# Editing an antibody against a photolyase/cryptochrome domain protein

The target is a photolyase/cryptochrome alpha/beta domain-containing protein.

Target sequence: MPSLIWFNEDSLNPEHQMVKDYADAPKVYVFDAPYLQAQNIAKHRIQFIYEALLEIPSIQIYKGETVAVLLQLIKDLAISEVVTTETPNHMIKGWQNELQKSIDLVTYPEIFPVTDHSSPRRFSRYWRKHERSWLTV

Starting antibody Fv, numbered sequentially along each chain: VH: EVQLVESGGGLVQPGGSLRLSCAASGFTISRSRMSWVRQAPGKGLEWVSVIFTNGDTYYADSVKGRFTISRHNSKNTLYLQMNSLRAEDTAVYYCARLRPGDAVWGQGTTVTVSS VL: DIVMTQSPSFLSASVGDRVTITCRASQGIDEFFLAWYQQKPGKAPKLLIYAASSLQSGVPSRFSGSGSGTEFTLTISSLQPEDFATYYCQQNDDSGIITFGQGTKLEIK

The predicted pose of the binder on its target:
Amino acid sequence: MPSLIWFNEDSLNPEHQMVKDYADAPKVYVFDAPYLQAQNIAKHRIQFIYEALLEIPSIQIYKGETVAVLLQLIKDLAISEVVTTETPNHMIKGWQNELQKSIDLVTYPEIFPVTDHSSPRRFSRYWRKHERSWLTV
Amino acid sequence: EVQLVESGGGLVQPGGSLRLSCAASGFTISRSRMSWVRQAPGKGLEWVSVIFTNGDTYYADSVKGRFTISRHNSKNTLYLQMNSLRAEDTAVYYCARLRPGDAVWGQGTTVTVSS
Amino acid sequence: DIVMTQSPSFLSASVGDRVTITCRASQGIDEFFLAWYQQKPGKAPKLLIYAASSLQSGVPSRFSGSGSGTEFTLTISSLQPEDFATYYCQQNDDSGIITFGQGTKLEIK
Repeated sequence: MPSLIWFNEDSLNPEHQMVKDYADAPKVYVFDAPYLQAQNIAKHRIQFIYEALLEIPSIQIYKGETVAVLLQLIKDLAISEVVTTETPNHMIKGWQNELQKSIDLVTYPEIFPVTDHSSPRRFSRYWRKHERSWLTV
Repeated sequence: EVQLVESGGGLVQPGGSLRLSCAASGFTISRSRMSWVRQAPGKGLEWVSVIFTNGDTYYADSVKGRFTISRHNSKNTLYLQMNSLRAEDTAVYYCARLRPGDAVWGQGTTVTVSS
Repeated sequence: DIVMTQSPSFLSASVGDRVTITCRASQGIDEFFLAWYQQKPGKAPKLLIYAASSLQSGVPSRFSGSGSGTEFTLTISSLQPEDFATYYCQQNDDSGIITFGQGTKLEIK
């Protein structure tokens, strides 16, 4: 019964409990250019997200529309459940609600450093490193 | 071993109510989408209801407004509350975890709605 | 709702025959979410095929599935006595709504 770990920008922590609980599962992030543009994510923030992703061992970074990419991965890898984190981000919640209609979605509590964390939605300290290799905007 | 065991079926008069239970073992019920499926005597399978991991619920039109799916996570148990029962609700009721390549069904519990 | 229509509804065949059961969806579905079940009297359904063509563990290789879009088939290449049952297709590609075909009852001559 294979699982897939789906990271969002609110949960780019390689030490997250879901990574420990699902140690053998593929770890995936979807670079969704229309979403990032709609959120007015600056190029330096995109680079910062990418650099945070590189700290996650064996991370697989895909490009495309999030739900469509995840549904294709579910089929290609014969996935029976997707593991992810709760998030206050309403657009990401919308993707989770749509995805759960097709596959079991296991959601972990959002992990914030106690009271010291900036808004996780913004990734305010992230920088772009490889923007041209990932963006088509 | 993953197992589902239904209970609570019986004979009830039209307009009556009944609550079915489904005890799950070998997995955490709140981490899976759970369904009720029924089968009237001599008929095919009819999906009745689903509860998703986030607690959202959907129902077949034939039962909407009369049936309520719910779960009790600490008891690892799924429920189906059936109100305003009709003769056409007579069926064997199965609880099921329906995943691609991984389907688990209970043995079923029989509900008979008759005067 | 996506309506799943099976044909035939009833099938009589001999041991050793090749049988084919067809399932048609009222609109296109992704084959990953198409399954076939076998049900014997008094028993819960048993998963045979998932993702339209993937054989469930423990199911004999004489069972196979194919299809995409709106047309799917279940084939038994050499019918055995234990294959008498009712067969159902099932879709799960309708925004959380599941539907089953009406069933195909397979009897031996």

All structures and binding effects here are computed predictions that only experiments could confirm.

## Heavy R31A and S32R, light F33Y and S95W

Heavy Arg31 rests on target Val106 and light Phe33 on target Ser102, while heavy Ser32 grazes target Asp104 and light Ser95 grazes target Lys101. After these edits, is binding up, down or flat?

Far down, by prediction, so the starting design remains the baseline. The variant cannot be placed reliably on the target. Replacing two small serines with large residues may crowd the interface, but no edit is tested alone.

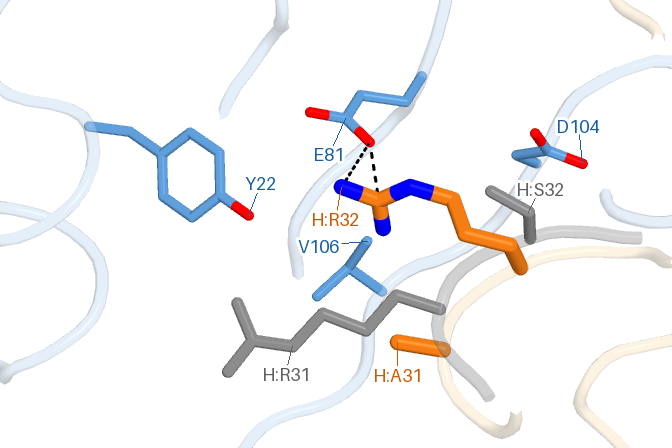
Heavy R31A and S32R near target Tyr22, Glu81, Asp104 and Val106, with old side chains gray, new ones orange and target residues blue. Here and below, any dashes link polar atoms that lie close in one sampled model; only those that persist from model to model count as bonds in the text.

## Heavy R97W, light F33W

Tryptophan replaces both heavy Arg97, which has no stable target contact, and light Phe33, which lies against target Ser102. Would you keep this variant or drop it?

Keep it: predicted binding improves greatly, and it becomes the baseline. Heavy Trp97 hydrogen-bonds to target Asp104, and light Trp33 covers target Ile74 as well as Ser102. Heavy Tyr58, heavy Pro100 and light Phe32 gain contacts with target Lys101, Ile103 and Ala78, respectively. The larger rings probably improve the fit enough to outweigh the salt bridges heavy Arg99 loses to target Glu81 and Asp104.

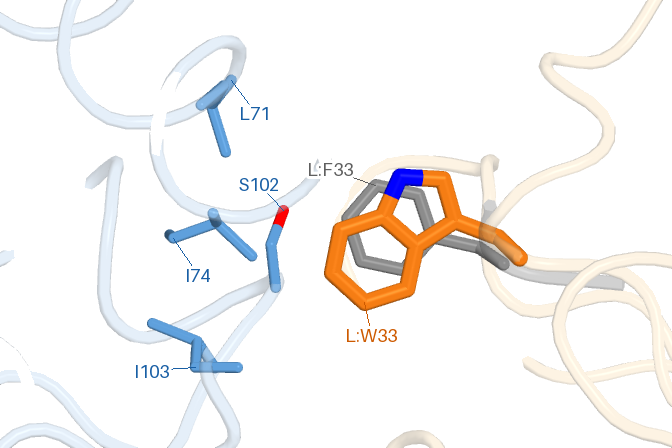
Light F33W beside target Leu71, Ile74, Ser102 and Ile103.

## Light F32W and S95E

Light Phe32 sits against Ile74, Lys75 and Ala78 at the end of a target helix, and light Ser95 brushes target Lys101. Are a bigger ring and a new acid a good idea for binding?

A bad idea: predicted binding drops sharply. Light Glu95 forms a salt bridge with target Lys101, but neither light Trp32 nor Trp33 holds target Ile74, and heavy Tyr58 and Pro100 lose their new contacts. The extra bulk may push this light loop off the hydrophobic patch.

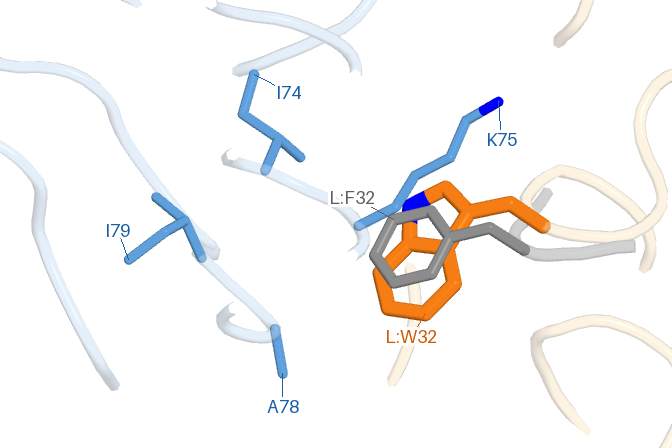
Light F32W beside target Ile74, Lys75, Ala78 and Ile79.

## Heavy F52S, Y58W, R99N and P100H

Heavy Phe52 lies against target Gln100 and Lys101, and heavy Tyr58 hydrogen-bonds to that lysine. Heavy Arg99 and Pro100 touch target Asp104 and Ile103, respectively. What does replacing all four do to the interaction?

It is predicted to loosen greatly, leaving no dependable model of the complex. Losing the ring at heavy 52 and the positive charge near target Asp104 could both contribute.

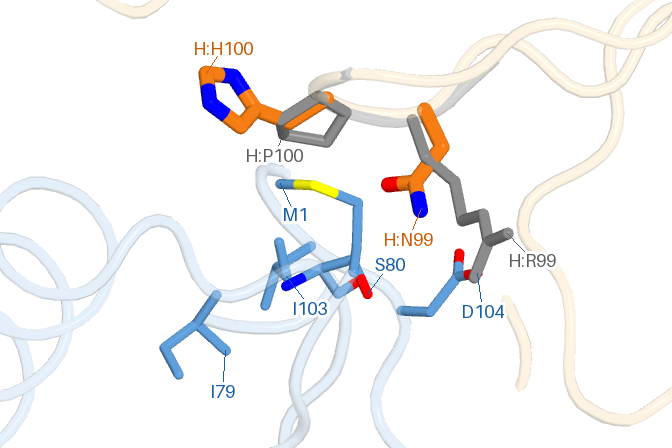
Heavy R99N and P100H overlaid on the baseline pose, near target Met1, Ser80, Ile103 and Asp104.

## Heavy R31N, S32A and F52Y, light S95E

Heavy Arg31 contacts target Val106, and heavy Phe52 contacts target Gln100 and Lys101. Heavy Ser32 and light Ser95 only skim target Asp104 and Lys101, respectively. Are these edits deleterious to binding?

No, they are predicted to be advantageous, and all four enter the baseline. The new residues touch the same partners, light Glu95 forms no salt bridge here, and heavy Tyr58 loses its hydrogen bond. The contacts do not explain the gain.

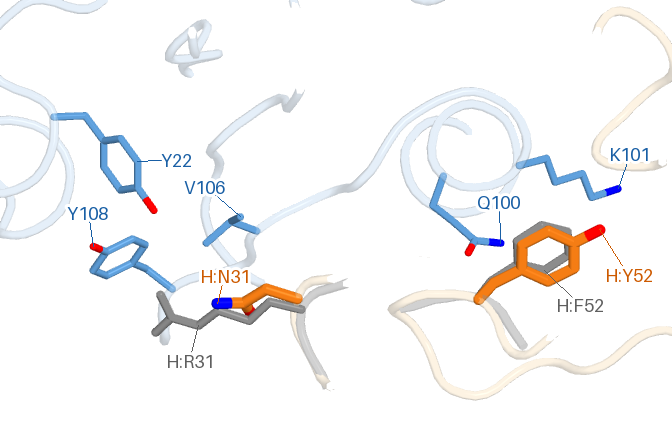
Heavy R31N and F52Y near target Gln100, Lys101, Val106 and Tyr108.

## Heavy T28I and Y52F, light W33Y and D94K

Heavy Thr28 and light Asp94 make no lasting target contact. Heavy Tyr52 meets target Gln100 and Lys101, and light Trp33 spans target Ile74 and Ser102. Does binding go up, go down or stay flat?

It stays about flat in the prediction, and the baseline is unchanged. Heavy Phe52 keeps the same partners, but light Tyr33 misses target Ile74 and heavy Pro100 leaves target Ile103. Light Lys94 grazes target Lys101, which now forms a salt bridge with light Glu95. Gains and losses may cancel.

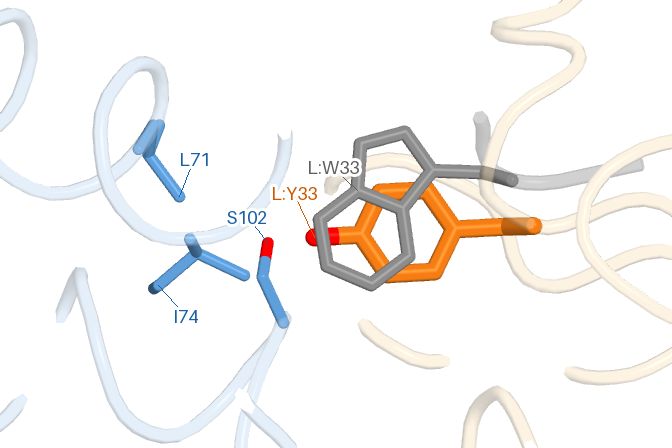
Light W33Y beside target Leu71, Ile74 and Ser102.

## Heavy R33E and P100F, light F32M and W33N

Heavy Arg33 hydrogen-bonds to the backbone of target Lys101 and, through its own backbone, to target Asp104. Heavy Pro100 touches target Ile103, while light Phe32 and Trp33 share target Ile74. Is this variant one to keep?

Drop it: predicted binding suffers badly, with no credible bound arrangement. An acid near target Asp104 is probably repelled, and removing both light-chain rings would leave less surface to bury against target Ile74.

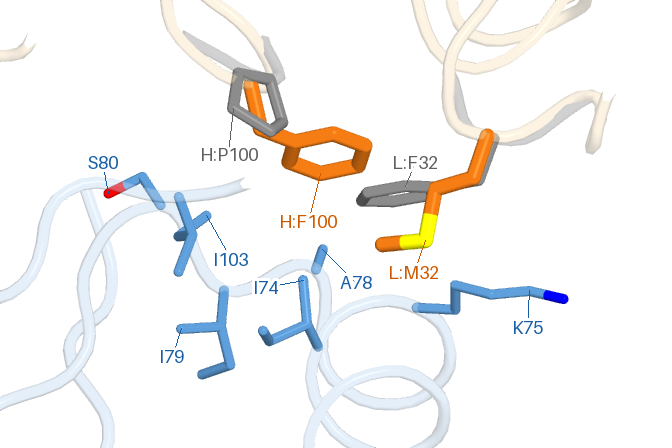
Light F32M and heavy P100F overlaid on the baseline pose, near target Ile74, Lys75, Ala78 and Ile103.

## Heavy R33E, R99F and P100Q, light N92D

Heavy Arg33 bonds to target Lys101 and Asp104, heavy Arg99 touches target Met1 and Asp104, and heavy Pro100 meets target Ile103. Light Asn92 just reaches target Ser102. Is changing them a good idea or a bad one?

A bad one: computed binding falls steeply, and the antibody's placement is uncertain. Removing two arginines and adding two acids makes the binding surface much more negative, which probably suits target Asp104 poorly.

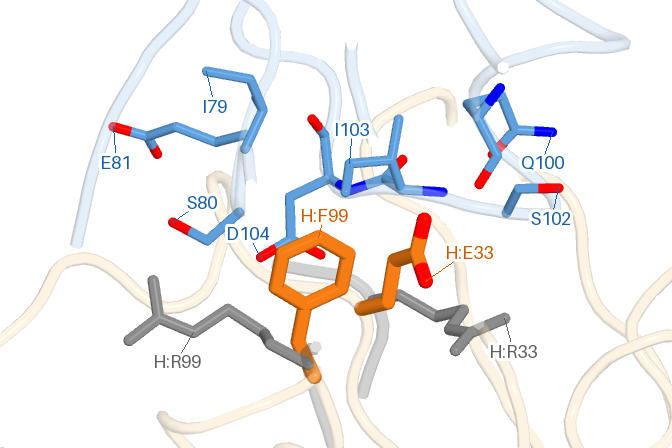
Heavy R33E and R99F overlaid on the baseline pose, near target Glu81, Ser102, Ile103 and Asp104.

## Heavy T53L, light F32Y

Heavy Thr53 hydrogen-bonds to the backbone of target Leu105 and uses its own backbone to bond to target Gln100. Light Phe32 covers target Ile74, Lys75 and Ala78. What happens to the interaction when one site loses a hydroxyl and the other gains one?

It loosens greatly in the prediction, and no trustworthy pose emerges. Leucine cannot make threonine's side-chain hydrogen bond, and tyrosine may force a polar group into a greasy patch. Either could be responsible.

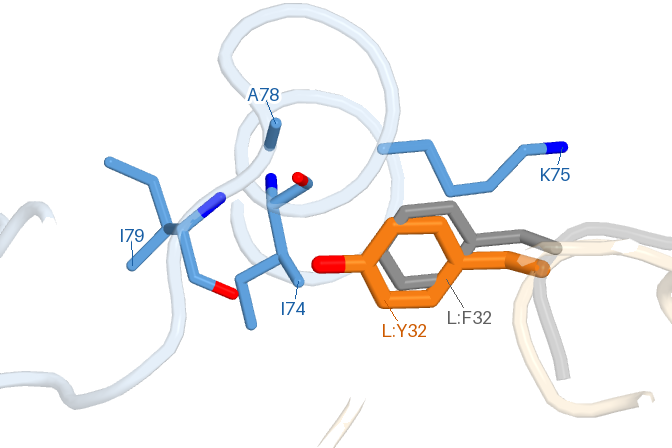
Light F32Y overlaid on the baseline pose, beside target Ile74, Lys75, Ala78 and Ile79.

## Heavy N31R and A32S, light D30E and N92D

The heavy edits restore the starting residues where Asn31 touches target Val106 and Ala32 skims target Asp104. Light Asp30 forms a salt bridge with target Lys75, and light Asn92 grazes target Ser102. Do these edits harm binding?

Yes, the predicted harm is large, and the bound geometry is unresolved. The reversions may undo an earlier gain, or the acids may fit poorly, but there are no reliable contacts to settle the cause.

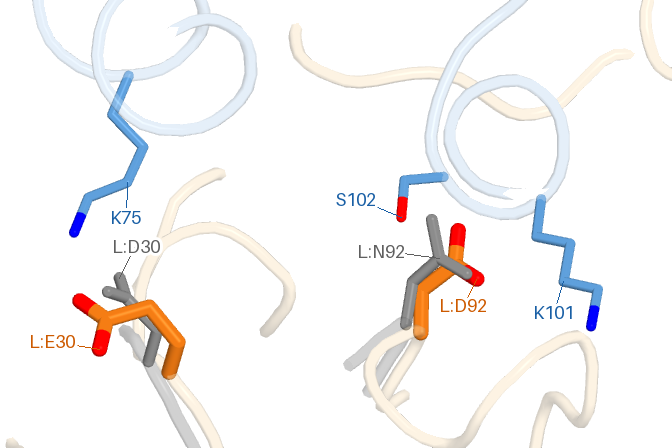
Light D30E and N92D overlaid on the baseline pose, near target Lys75, Lys101 and Ser102.

## Heavy N54L and W97Y

Heavy Asn54 hydrogen-bonds to target Asn97 and leans on target Gln100, while heavy Trp97 bonds to target Asp104. With leucine and tyrosine in their places, is binding up, down or flat?

Down, by prediction, so the baseline stands. Heavy Leu54 contacts target Gln96, Gln100 and Leu105, but heavy Tyr97 finds no steady partner. Nearby bonds rearrange, with heavy Arg33 gaining a salt bridge to target Asp104 and heavy Thr53 losing its bond to target Gln100. The new contacts apparently fail to repay the lost ones.

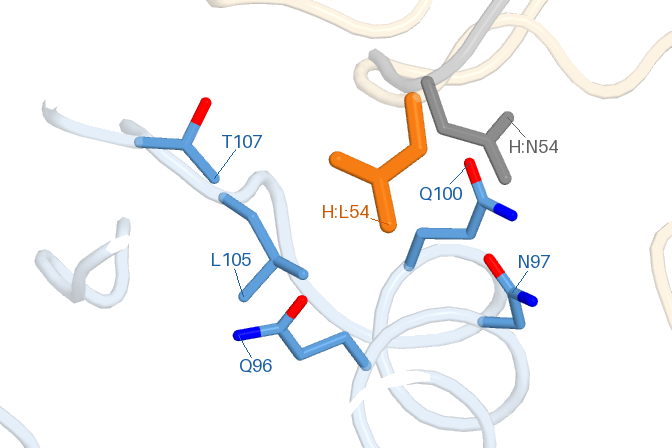
Heavy N54L among target Gln96, Asn97, Gln100, Leu105 and Thr107.

## Heavy Y52L and T53Y

Heavy Tyr52 rests on target Gln100 and Lys101, and heavy Thr53 bonds to target Gln100 and Leu105. Is moving the aromatic ring one position along a good idea?

No, predicted affinity drops a long way. Heavy Leu52 keeps the same neighbors, and heavy Tyr53 lies against target Gln100, Leu105 and Thr107, but the hydrogen bond to the target Leu105 backbone is gone. Together with heavy T53L, this suggests that a short hydroxyl side chain matters more here than bulk, though neither trial isolates it.

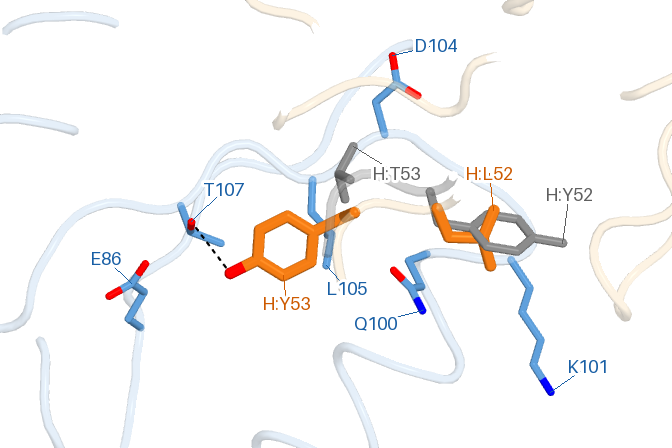
Heavy T53Y and Y52L near target Gln100, Lys101, Leu105 and Thr107.

## Light N92Q and D94K

Light Asn92, in marginal contact with target Ser102, grows by one carbon. Light Asp94, with no steady target partner, reverses charge. What does this do to the interaction?

It tightens the modelled interaction, and both edits join the baseline. Light Gln92 hydrogen-bonds to the target Ser102 backbone, probably thanks to its longer reach. Light Lys94 only brushes target Lys101 and Ser102, but light Glu95 gains a salt bridge to that target lysine, as it did in the earlier trial with light D94K. Heavy Arg33 also settles against target Lys101 and Ile103, while heavy Pro100 leaves the latter.

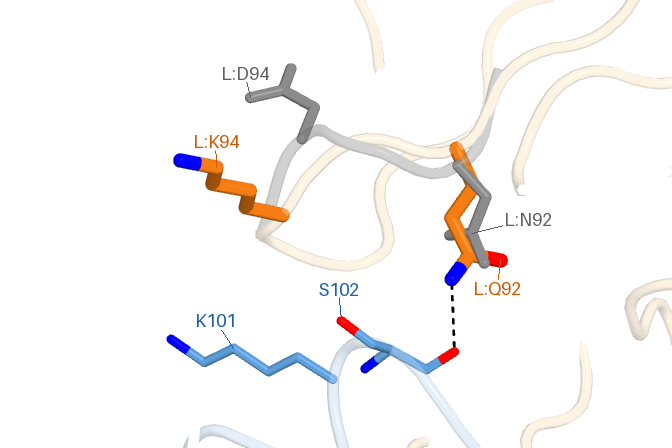
Light N92Q and D94K beside target Lys101 and Ser102.

## Heavy A32S and R33M, light E31V and G96M

Heavy Arg33 engages target Lys101, Ile103 and Asp104, and light Glu31 forms a salt bridge with target Lys75. Heavy Ala32 and light Gly96 graze target Asp104 and Lys101, respectively. Would you keep these mostly hydrophobic replacements?

Drop them: binding is expected to suffer severely, and no convincing complex results. Methionine lacks arginine's hydrogen-bond donors and valine cannot pair with lysine, so lost polar contacts are a plausible cause.

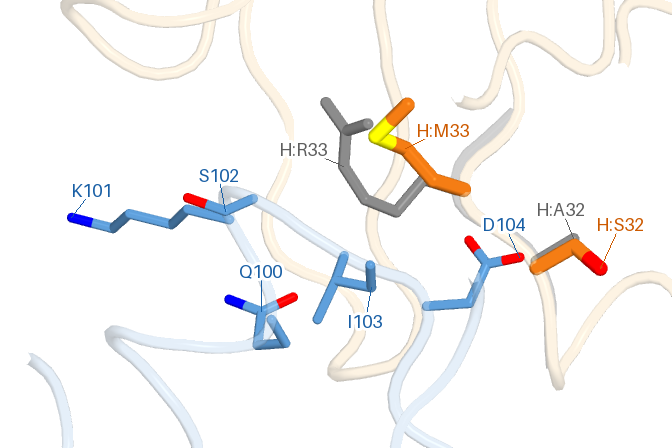
Heavy R33M and A32S overlaid on the baseline pose, along target Gln100 through Asp104.

## Heavy W97Y and R99Y

Heavy Trp97 and Arg99 both hold target Asp104, by a hydrogen bond and a salt bridge respectively. Is tyrosine at both positions deleterious?

Yes, strongly so in the prediction, which leaves the new contacts uncertain. Tyrosine lacks arginine's charge, and at heavy 97 it has already failed to keep tryptophan's bond, so target Asp104 probably loses both partners.

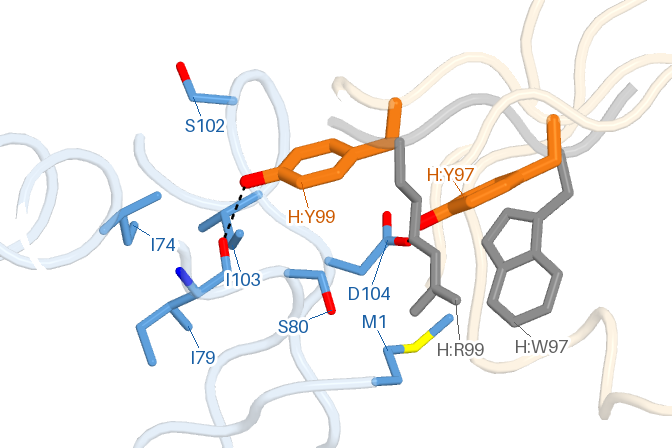
Heavy R99Y and W97Y near target Met1, Ser80, Ile103 and Asp104.

## Heavy R99W, light D30W, F32E and W33N

Heavy Arg99 touches target Ser80 and pairs with target Asp104, light Asp30 pairs with target Lys75, and light Phe32 and Trp33 cover target Ile74. Where does binding go: up, down or nowhere?

Far down, as computed, with no well-defined pose, so the baseline stays. The edits remove both charge pairing and aromatic cover of target Ile74, and either loss could be costly.

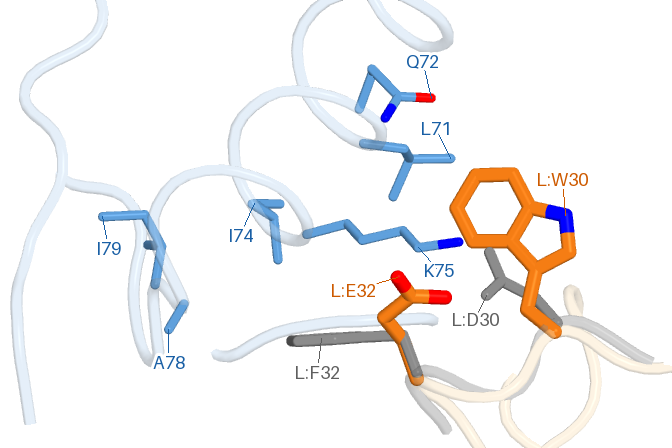
Light D30W and F32E overlaid on the baseline pose, near target Leu71, Ile74, Lys75 and Ala78.

## The resulting design and what the target favors

The best design carries heavy R31N, S32A, F52Y and R97W with light F33W, N92Q, D94K and S95E. It is predicted to bind far better than the start.

Final sequence: VH: EVQLVESGGGLVQPGGSLRLSCAASGFTISNARMSWVRQAPGKGLEWVSVIYTNGDTYYADSVKGRFTISRHNSKNTLYLQMNSLRAEDTAVYYCAWLRPGDAVWGQGTTVTVSS VL: DIVMTQSPSFLSASVGDRVTITCRASQGIDEFWLAWYQQKPGKAPKLLIYAASSLQSGVPSRFSGSGSGTEFTLTISSLQPEDFATYYCQQQDKEGIITFGQGTKLEIK

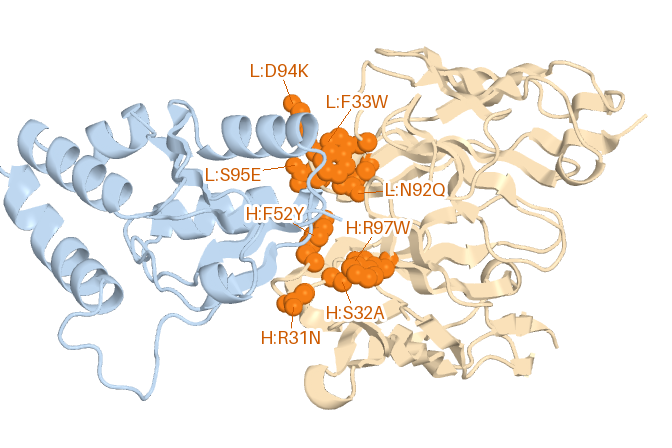
The final complex, with the target pale blue, the binder pale orange and side chains that differ from the start as orange spheres.

The predictions favor well-placed polar groups along target Gln100 to Leu105. Heavy Arg33, heavy Thr53 and light Gln92 bond to its backbone, while heavy Trp97 and Arg99 give target Asp104 a hydrogen-bond donor and a positive charge. An aromatic ring at heavy 52, an amide at heavy 54 and an acid at light 95 suit the target helix bearing Asn97, Gln100 and Lys101.

At target Ile74 and Lys75, the predictions favor phenylalanine at light 32 and tryptophan at light 33, with acids at light 30 and 31 for the lysine. Tyrosine appears tolerable at light 33.

They disfavor variants that replace heavy Arg33, Trp97 or Arg99, put bulk at heavy 53, or alter light Phe32. Because every trial combines edits, these preferences for individual positions remain inferences.